The target is a ParE-like toxin domain-containing protein from Pseudomonadaceae.

Target sequence: MHTIQAILSSCPHQVSACHKAKALDIDQALHAGVPFTALGGKRVRCREGLLRFKLGSDWRLLYQLVATGYVPCALVSRQCFERELKRRRVIKAYNLQSQEKQA

Starting minibinder: MEEYFQIIWDEWMRESGEELAIEVLIEIFYNRYDDMMNARGEIVDQAIEEIVRAGLNRFLRRKIAELNQ

Structure prediction before any mutation:
């Protein structure tokens, strides 16, 4: 689990400043209580609680919906997103209960 | 809507044709379908999504059965 800043600092270099700005806007709106559907987000139904936002045609911003709200998990290419869907275990990258115990 | 599913299927088969669990294939195809609709300026709301996913389930099961003949 990371902050949006941590995700953006470690994301692929090819992610443009424009896409990074949109990612920040999405994060701010989510924390302000805007529903994820209003921001173009959709549930990834093969993964419980996983939400996907588009940053242009090439990039996908992933959030996990947990009891405390929306937590950013990754910023990946469209191709990597599909690859992660094929890897059932990897797409459930975190457990809310485990993270709460660690905090 | 099946004409778009066929386009995605043809692309999928050219790329890999990888056999996956049906729920994973539906998710991949749904996301590609959603991308195609958004590129056309069309919004796939929740009600349309349910129809599309049901259609994808039928379409993909048929295509997979045809491959096994």
């Amino acid at each position: 689990m990371h902050t949006i800043q941590a995700i953006l600092s470690s994301c692929p270099h090819q992610v443009s400043a424009c896409h990074k700005a949109k990612a920040l806007d999405i994060d701010q709106a989510l924390h302000a209580g805007v529903p994820f559907t209003a921001l173009g987000g959709k549930r990834v139904r093969c993964r419980e609680g996983l939400l996907r936002f588009k940053l242009g045609s090439d990039w996908r911003l992933l959030y996990q919906l947990v009891a405390t709200g929306y937590v950013p998990c990754a910023l990946v290419s469209r191709q990597c997103f599909e690859r992660e869907l094929k890897r059932r275990r990897v797409i459930k990258a975190y457990n809310l209960q485990s993270q709460e115990k660690q905090a | 809507m099946e004409e778009y599913f066929q386009i995605i299927w043809d692309e999928w088969m050219r790329e890999s044709g990888e056999e996956l669990a049906i729920e994973v294939l539906i998710e991949i195809f749904y996301n590609r379908y959603d991308d195609m609709m958004n590129a056309r300026g069309e919004i796939v709301d929740q009600a349309i999504e349910e129809i599309v996913r049901a259609g994808l389930n039928r379409f993909l099961r048929r295509k997979i059965a045809e491959l096994n003949q």

Every structure and binding effect described here is a computer prediction, not a measurement.

## Positions 23, 27 and 53

The first mutant is Glu23Asp/Glu27Lys/Arg53Gln. In the binder's second helix, Glu23 grazes target Cys46, while Glu27 rests against target Val44, Cys46 and Leu85 and hydrogen-bonds to the Arg45 backbone. Arg53, in the third helix, lies against that same arginine. How is binding predicted to change?

It suffers badly, and the mutant cannot be placed reliably on the target. Reversing a charge beside target Arg45 is a plausible cause, though the replacements are not tested separately.

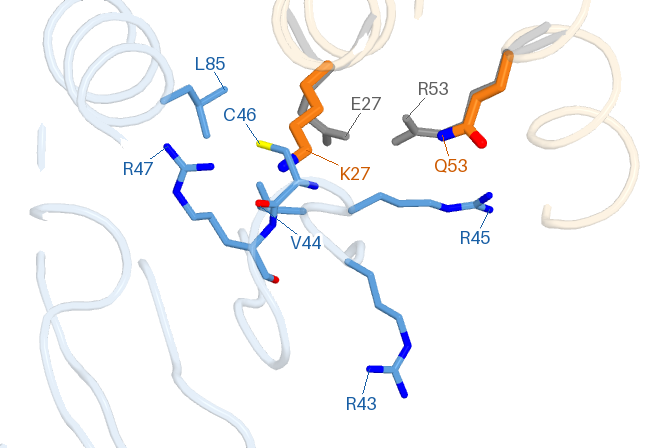
Glu27Lys and Arg53Gln near target Val44, Arg45 and Cys46, with the mutant overlaid on the earlier pose (old side chains gray, new ones orange, target residues blue). In every panel, a dashed line is a polar contact in that particular model; the description keeps to bonds found in a majority of the models.

## Positions 30, 32 and 34

Tyr30Asp/Arg32Tyr/Asp34Gln alters the second helix. Tyr30 hydrogen-bonds to target Lys42, Arg32 pairs with target Glu82, and Asp34 with target Arg52 and Lys54. Is the mutant predicted to strengthen or weaken binding?

It weakens it greatly, leaving no dependable binding geometry. Losing the charged partners of those target residues probably contributes.

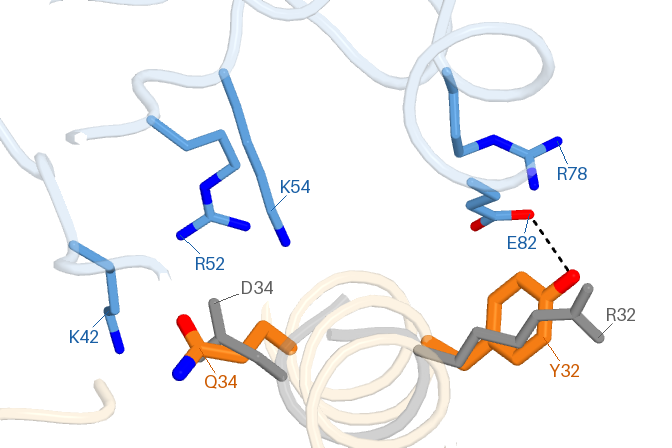
Asp34Gln and Arg32Tyr with target Arg52, Lys54 and Glu82.

## Positions 23, 31 and 46

In the baseline, still the starting design, Glu23 brushes target Cys46, Asn31 in the second helix skims target Arg52 and Phe81, and Gln46 in the third makes no lasting contact. Should Glu23Asp/Asn31Asp/Gln46Asp be avoided?

No, it boosts predicted binding and becomes the baseline. Asp31 forms salt bridges with target Arg52, Lys54 and Arg60, makes a backbone hydrogen bond to Lys54 and leans on Phe81. Asp23 meets target Cys46 and Arg88, while Asp46 just reaches target Thr37. An acid in that basic cluster may outweigh repulsion from nearby target Glu82 and the loss of binder Asp35's bridge to Arg78, but this mutant cannot apportion credit.

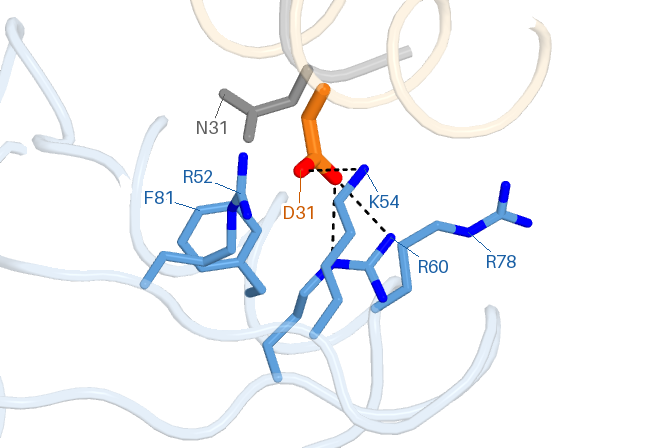
Asn31Asp among target Arg52, Lys54, Arg60 and Phe81.

## Position 34

Binder Asp34 lies against target Lys54 and forms salt bridges with it and Arg52. Should Asp34Glu go into the next round?

Yes, it is predicted to improve binding and joins the baseline. Glu34 keeps the same partners, while binder Asp35 gains contact with target Ser57 and binder Asp46 pairs with target Lys42. The longer acid may hold its bridges while letting its neighbours settle better.

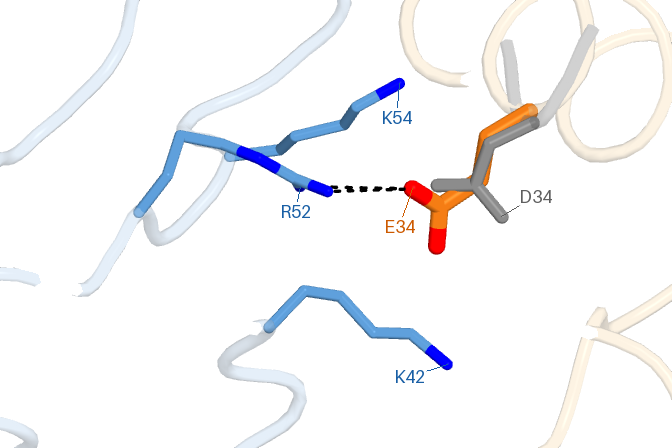
Asp34Glu beside target Lys42, Arg52 and Lys54.

## Positions 18, 27 and 46

Binder Glu18, in a loop, pairs with target Lys86, and Asp46 with target Lys42. Glu27 holds the Arg45 backbone. In brief, what does Glu18Asp/Glu27His/Asp46Arg do to binding?

It severely impairs it in the model. Asp18 keeps its bridge, but His27 loses the hydrogen bond despite reaching target Phe81, and Arg46 finds no stable partner. Binder Val44 also loses its backbone bond to Lys42. Removing acids from such a positive surface is the likely problem.

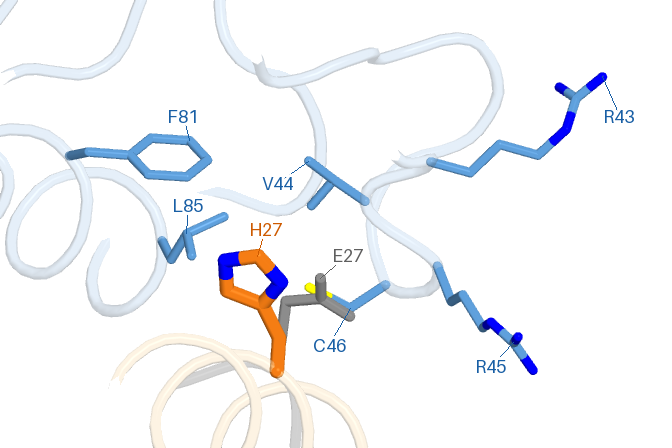
Glu27His near target Val44, Arg45, Cys46, Phe81 and Leu85.

## Position 31

Binder Asp31 bridges target Arg52, Lys54 and Arg60. Suppose someone claims that Asp31Asn binds better than the baseline. Would you agree?

The prediction disagrees: it binds far worse. Asn31 still hydrogen-bonds to Lys54 and Arg60, but the salt bridges and Phe81 contact disappear. Because the two side chains are nearly the same shape, this lone replacement points to the negative charge as what matters.

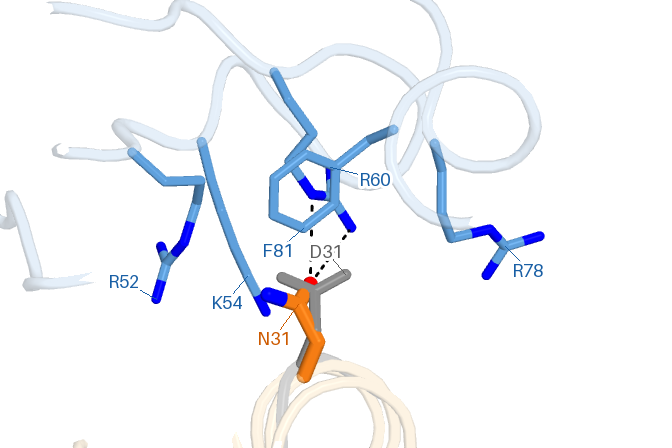
Asp31Asn facing target Arg52, Lys54 and Arg60.

## Position 45

Binder Asp45 sits in the loop before the third helix, only glancing off target Lys42. What effect would you expect from Asp45Ser?

Predicted binding is essentially unaltered, and the baseline keeps Asp45. Serine makes the same faint contact, suggesting that an acid adds little without a close partner.

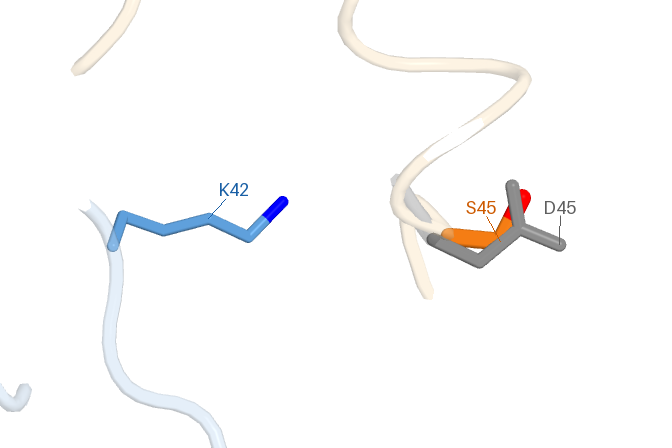
Asp45Ser near target Lys42.

## Positions 32, 50 and 53

Binder Arg32 pairs with target Glu82 close to Arg78, Glu50 pairs with target Arg45, and Arg53 lies along Arg45. Does Arg32Phe/Glu50Lys/Arg53Val strengthen or weaken binding?

It is predicted to weaken it sharply, with no trustworthy complex emerging. Any relief from arginine facing arginine is probably outweighed by giving up salt bridges and presenting a lysine to Arg45.

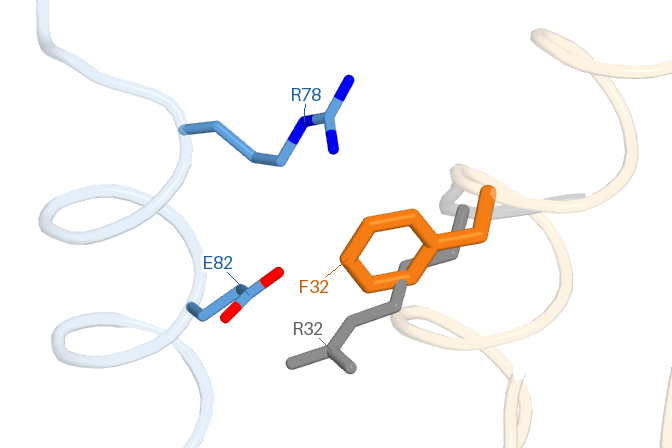
Arg32Phe beside target Arg78 and Glu82.

## Position 53

Binder Arg53 rests on target Arg45 despite their matching charges. Should Arg53Trp be avoided?

Not necessarily; the prediction is neutral, and Arg53 stays. Tryptophan also lies against Arg45, without the repulsion. The absence of a gain suggests that contact matters more than charge here.

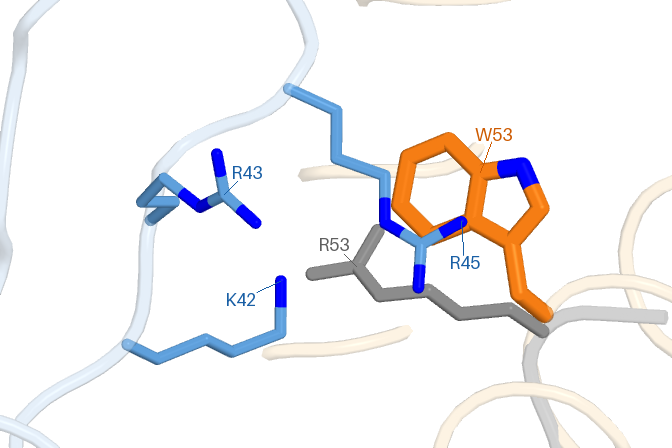
Arg53Trp with target Lys42, Arg43 and Arg45.

## Positions 20, 31 and 49

Binder Leu20, in a loop, touches target Lys86. Asp31 occupies the basic cluster beside target Phe81, and Glu49, in the third helix, bridges target Lys42 and Arg45. Should Leu20Val/Asp31Leu/Glu49Asp be carried forward?

No, computed binding falls steeply. Val20 still touches Lys86 and Asp49 retains Arg45, but Leu31 keeps only Phe81. As with asparagine, the cluster loses its central counter-charge, which hydrophobic contact apparently cannot replace.

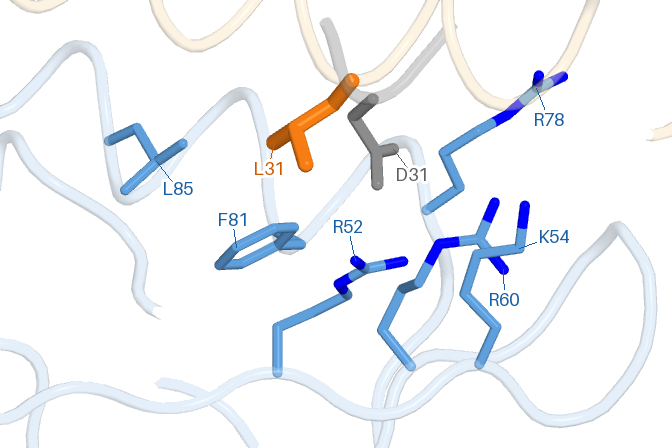
Asp31Leu among target Arg52, Lys54, Arg60 and Phe81.

## Positions 30, 31 and 53

Binder Tyr30 now only skims target Lys42 and Arg52, Asp31 holds the basic cluster, and Arg53 contacts target Arg45. What does Tyr30Phe/Asp31Asn/Arg53Tyr do to binding?

It impairs predicted binding. Phe30 settles against Lys42 and Tyr53 against Arg45, while Asn31 again lacks the salt bridges. The drop is smaller than with Asp31Asn alone, so the aromatic replacements may compensate in part.

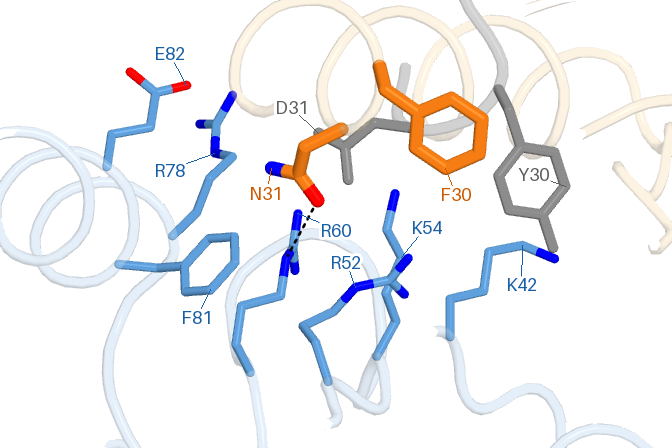
Asp31Asn and Tyr30Phe with target Lys42, Arg52, Lys54 and Arg60.

## Positions 18, 34 and 49

Binder Glu18 pairs with target Lys86, Glu34 with Arg52 and Lys54, and Glu49 with Lys42 and Arg45. Would you agree that Glu18Gln/Glu34Tyr/Glu49Lys beats the baseline?

The model says it binds much worse and finds no convincing arrangement. Each replacement removes an acid from basic partners, and Lys49 probably adds repulsion.

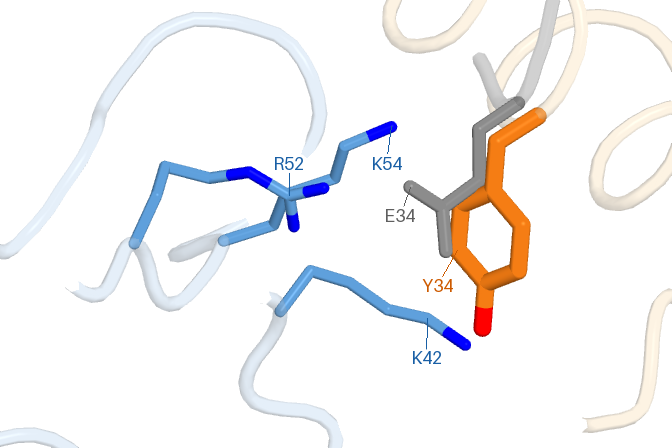
Glu34Tyr near target Lys42, Arg52 and Lys54.

## Positions 21, 34 and 50

Binder Ala21, in the loop before the second helix, has no persistent target contact. Glu34 bridges target Arg52 and Lys54, and Glu50 bridges target Arg45. How does Ala21Val/Glu34Trp/Glu50Gln affect binding?

Predicted binding suffers heavily, and the binder's placement becomes uncertain. Neither tryptophan nor glutamine can form a salt bridge, and the bulky ring may also crowd the site.

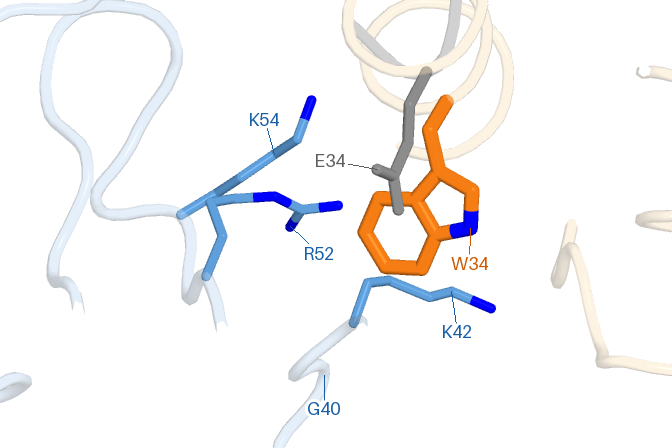
Glu34Trp with target Gly40, Lys42, Arg52 and Lys54.

## Positions 21, 22 and 49

Binder Ala21 and Ile22, where the second helix begins, make no regular contact with the target. Glu49 pairs with target Lys42 and Arg45. Is Ala21Pro/Ile22Met/Glu49Asp predicted to strengthen or weaken binding?

It strengthens it, and all three replacements enter the baseline. Pro21 and Met22 stay off the interface, and Asp49 pairs only with Arg45. Binder Tyr30 now rests on Lys42, Glu34 trades its Lys54 bridge for Lys42, and Glu27 shifts from Leu85 toward Arg45, while Asp46 loses its bridge. These exchanges do not clearly explain the gain. Proline may steady the start of the helix, but its effect is not isolated.

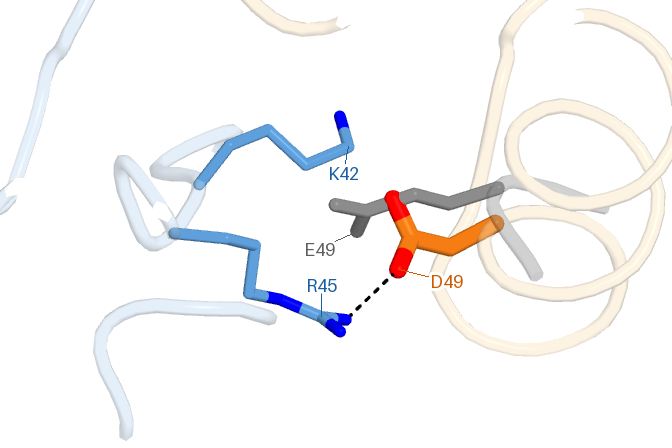
Glu49Asp beside target Lys42 and Arg45, with the old binder overlaid on the new pose.

## Positions 19, 27 and 49

Binder Glu19, in a loop, has no stable partner. Glu27 lies along target Val44, Arg45 and Cys46, bonding to the Arg45 backbone, and Asp49 pairs with that arginine's side chain. Should Glu19Lys/Glu27Lys/Asp49Tyr be avoided?

Yes, predicted binding drops drastically, and no credible docking remains. The binder gives up acids around Arg45 and gains positive charge, which likely repels this surface.

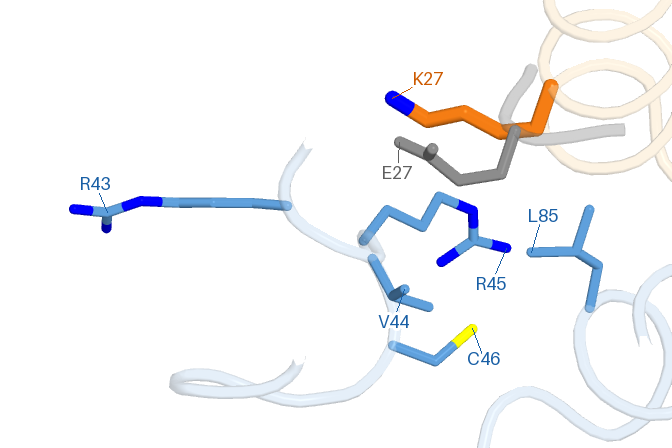
Glu27Lys near target Val44, Arg45, Cys46 and Leu85.

## Position 44

The binder's own Val44, in a loop, hydrogen-bonds through its backbone to target Lys42. Should Val44Ile be adopted?

It is optional, since predicted binding seems unaffected, and the baseline keeps valine. Ile44 makes the same bond, as expected for a backbone contact. Binder Glu34 regains its bridge to target Lys54 without evident benefit.

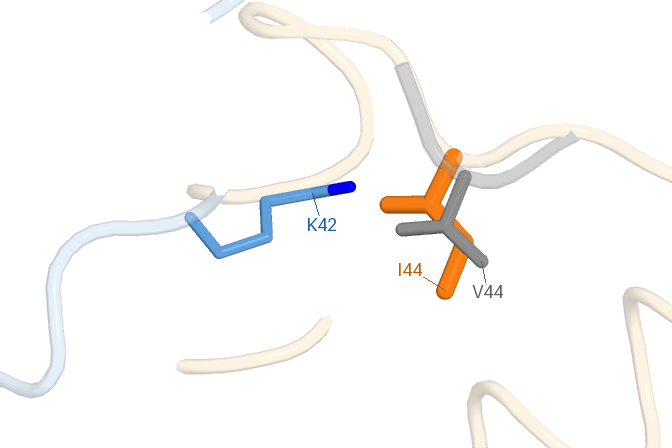
Val44Ile beside target Lys42.

## The resulting design

The best design carries Ala21Pro/Ile22Met/Glu23Asp/Asn31Asp/Asp34Glu/Gln46Asp/Glu49Asp. It is predicted to bind far better than the start, with a confidently modelled interface.

Final sequence: MEEYFQIIWDEWMRESGEELPMDVLIEIFYDRYEDMMNARGEIVDDAIDEIVRAGLNRFLRRKIAELNQ

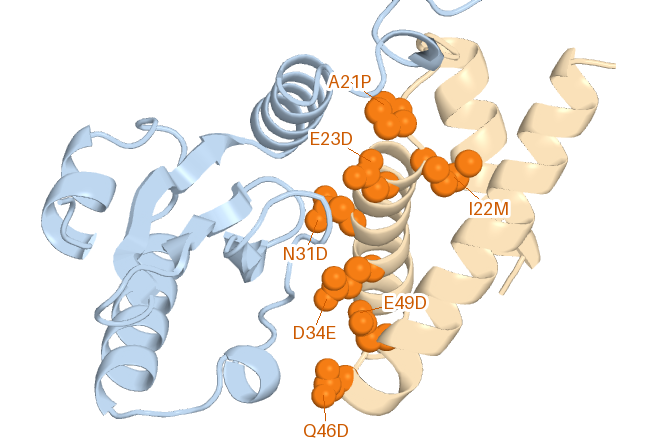
The final complex, with the target pale blue, the binder pale orange and side chains that differ from the start as orange spheres.

The predictions favor an acidic second helix facing target Lys42, Arg52, Lys54 and Arg60. The clearest preferences are aspartate over asparagine at binder position 31 and glutamate over aspartate at 34, with Asp35 alongside. Around target Arg45, they favor keeping Glu27 and acids at 49 and 50, although that evidence comes from combined replacements. At the edges, binder Glu18 pairs with target Lys86 and Arg32 with Glu82, while Leu20, Val24 and Ile28 supply nonpolar contact around target Leu85 and Lys86.

There is room for serine at binder position 45, isoleucine at 44 and tryptophan at 53. The changes to avoid are neutralising Asp31 and, judging from the combined mutants, putting aromatic or positive side chains in place of acids that engage the target's lysines and arginines.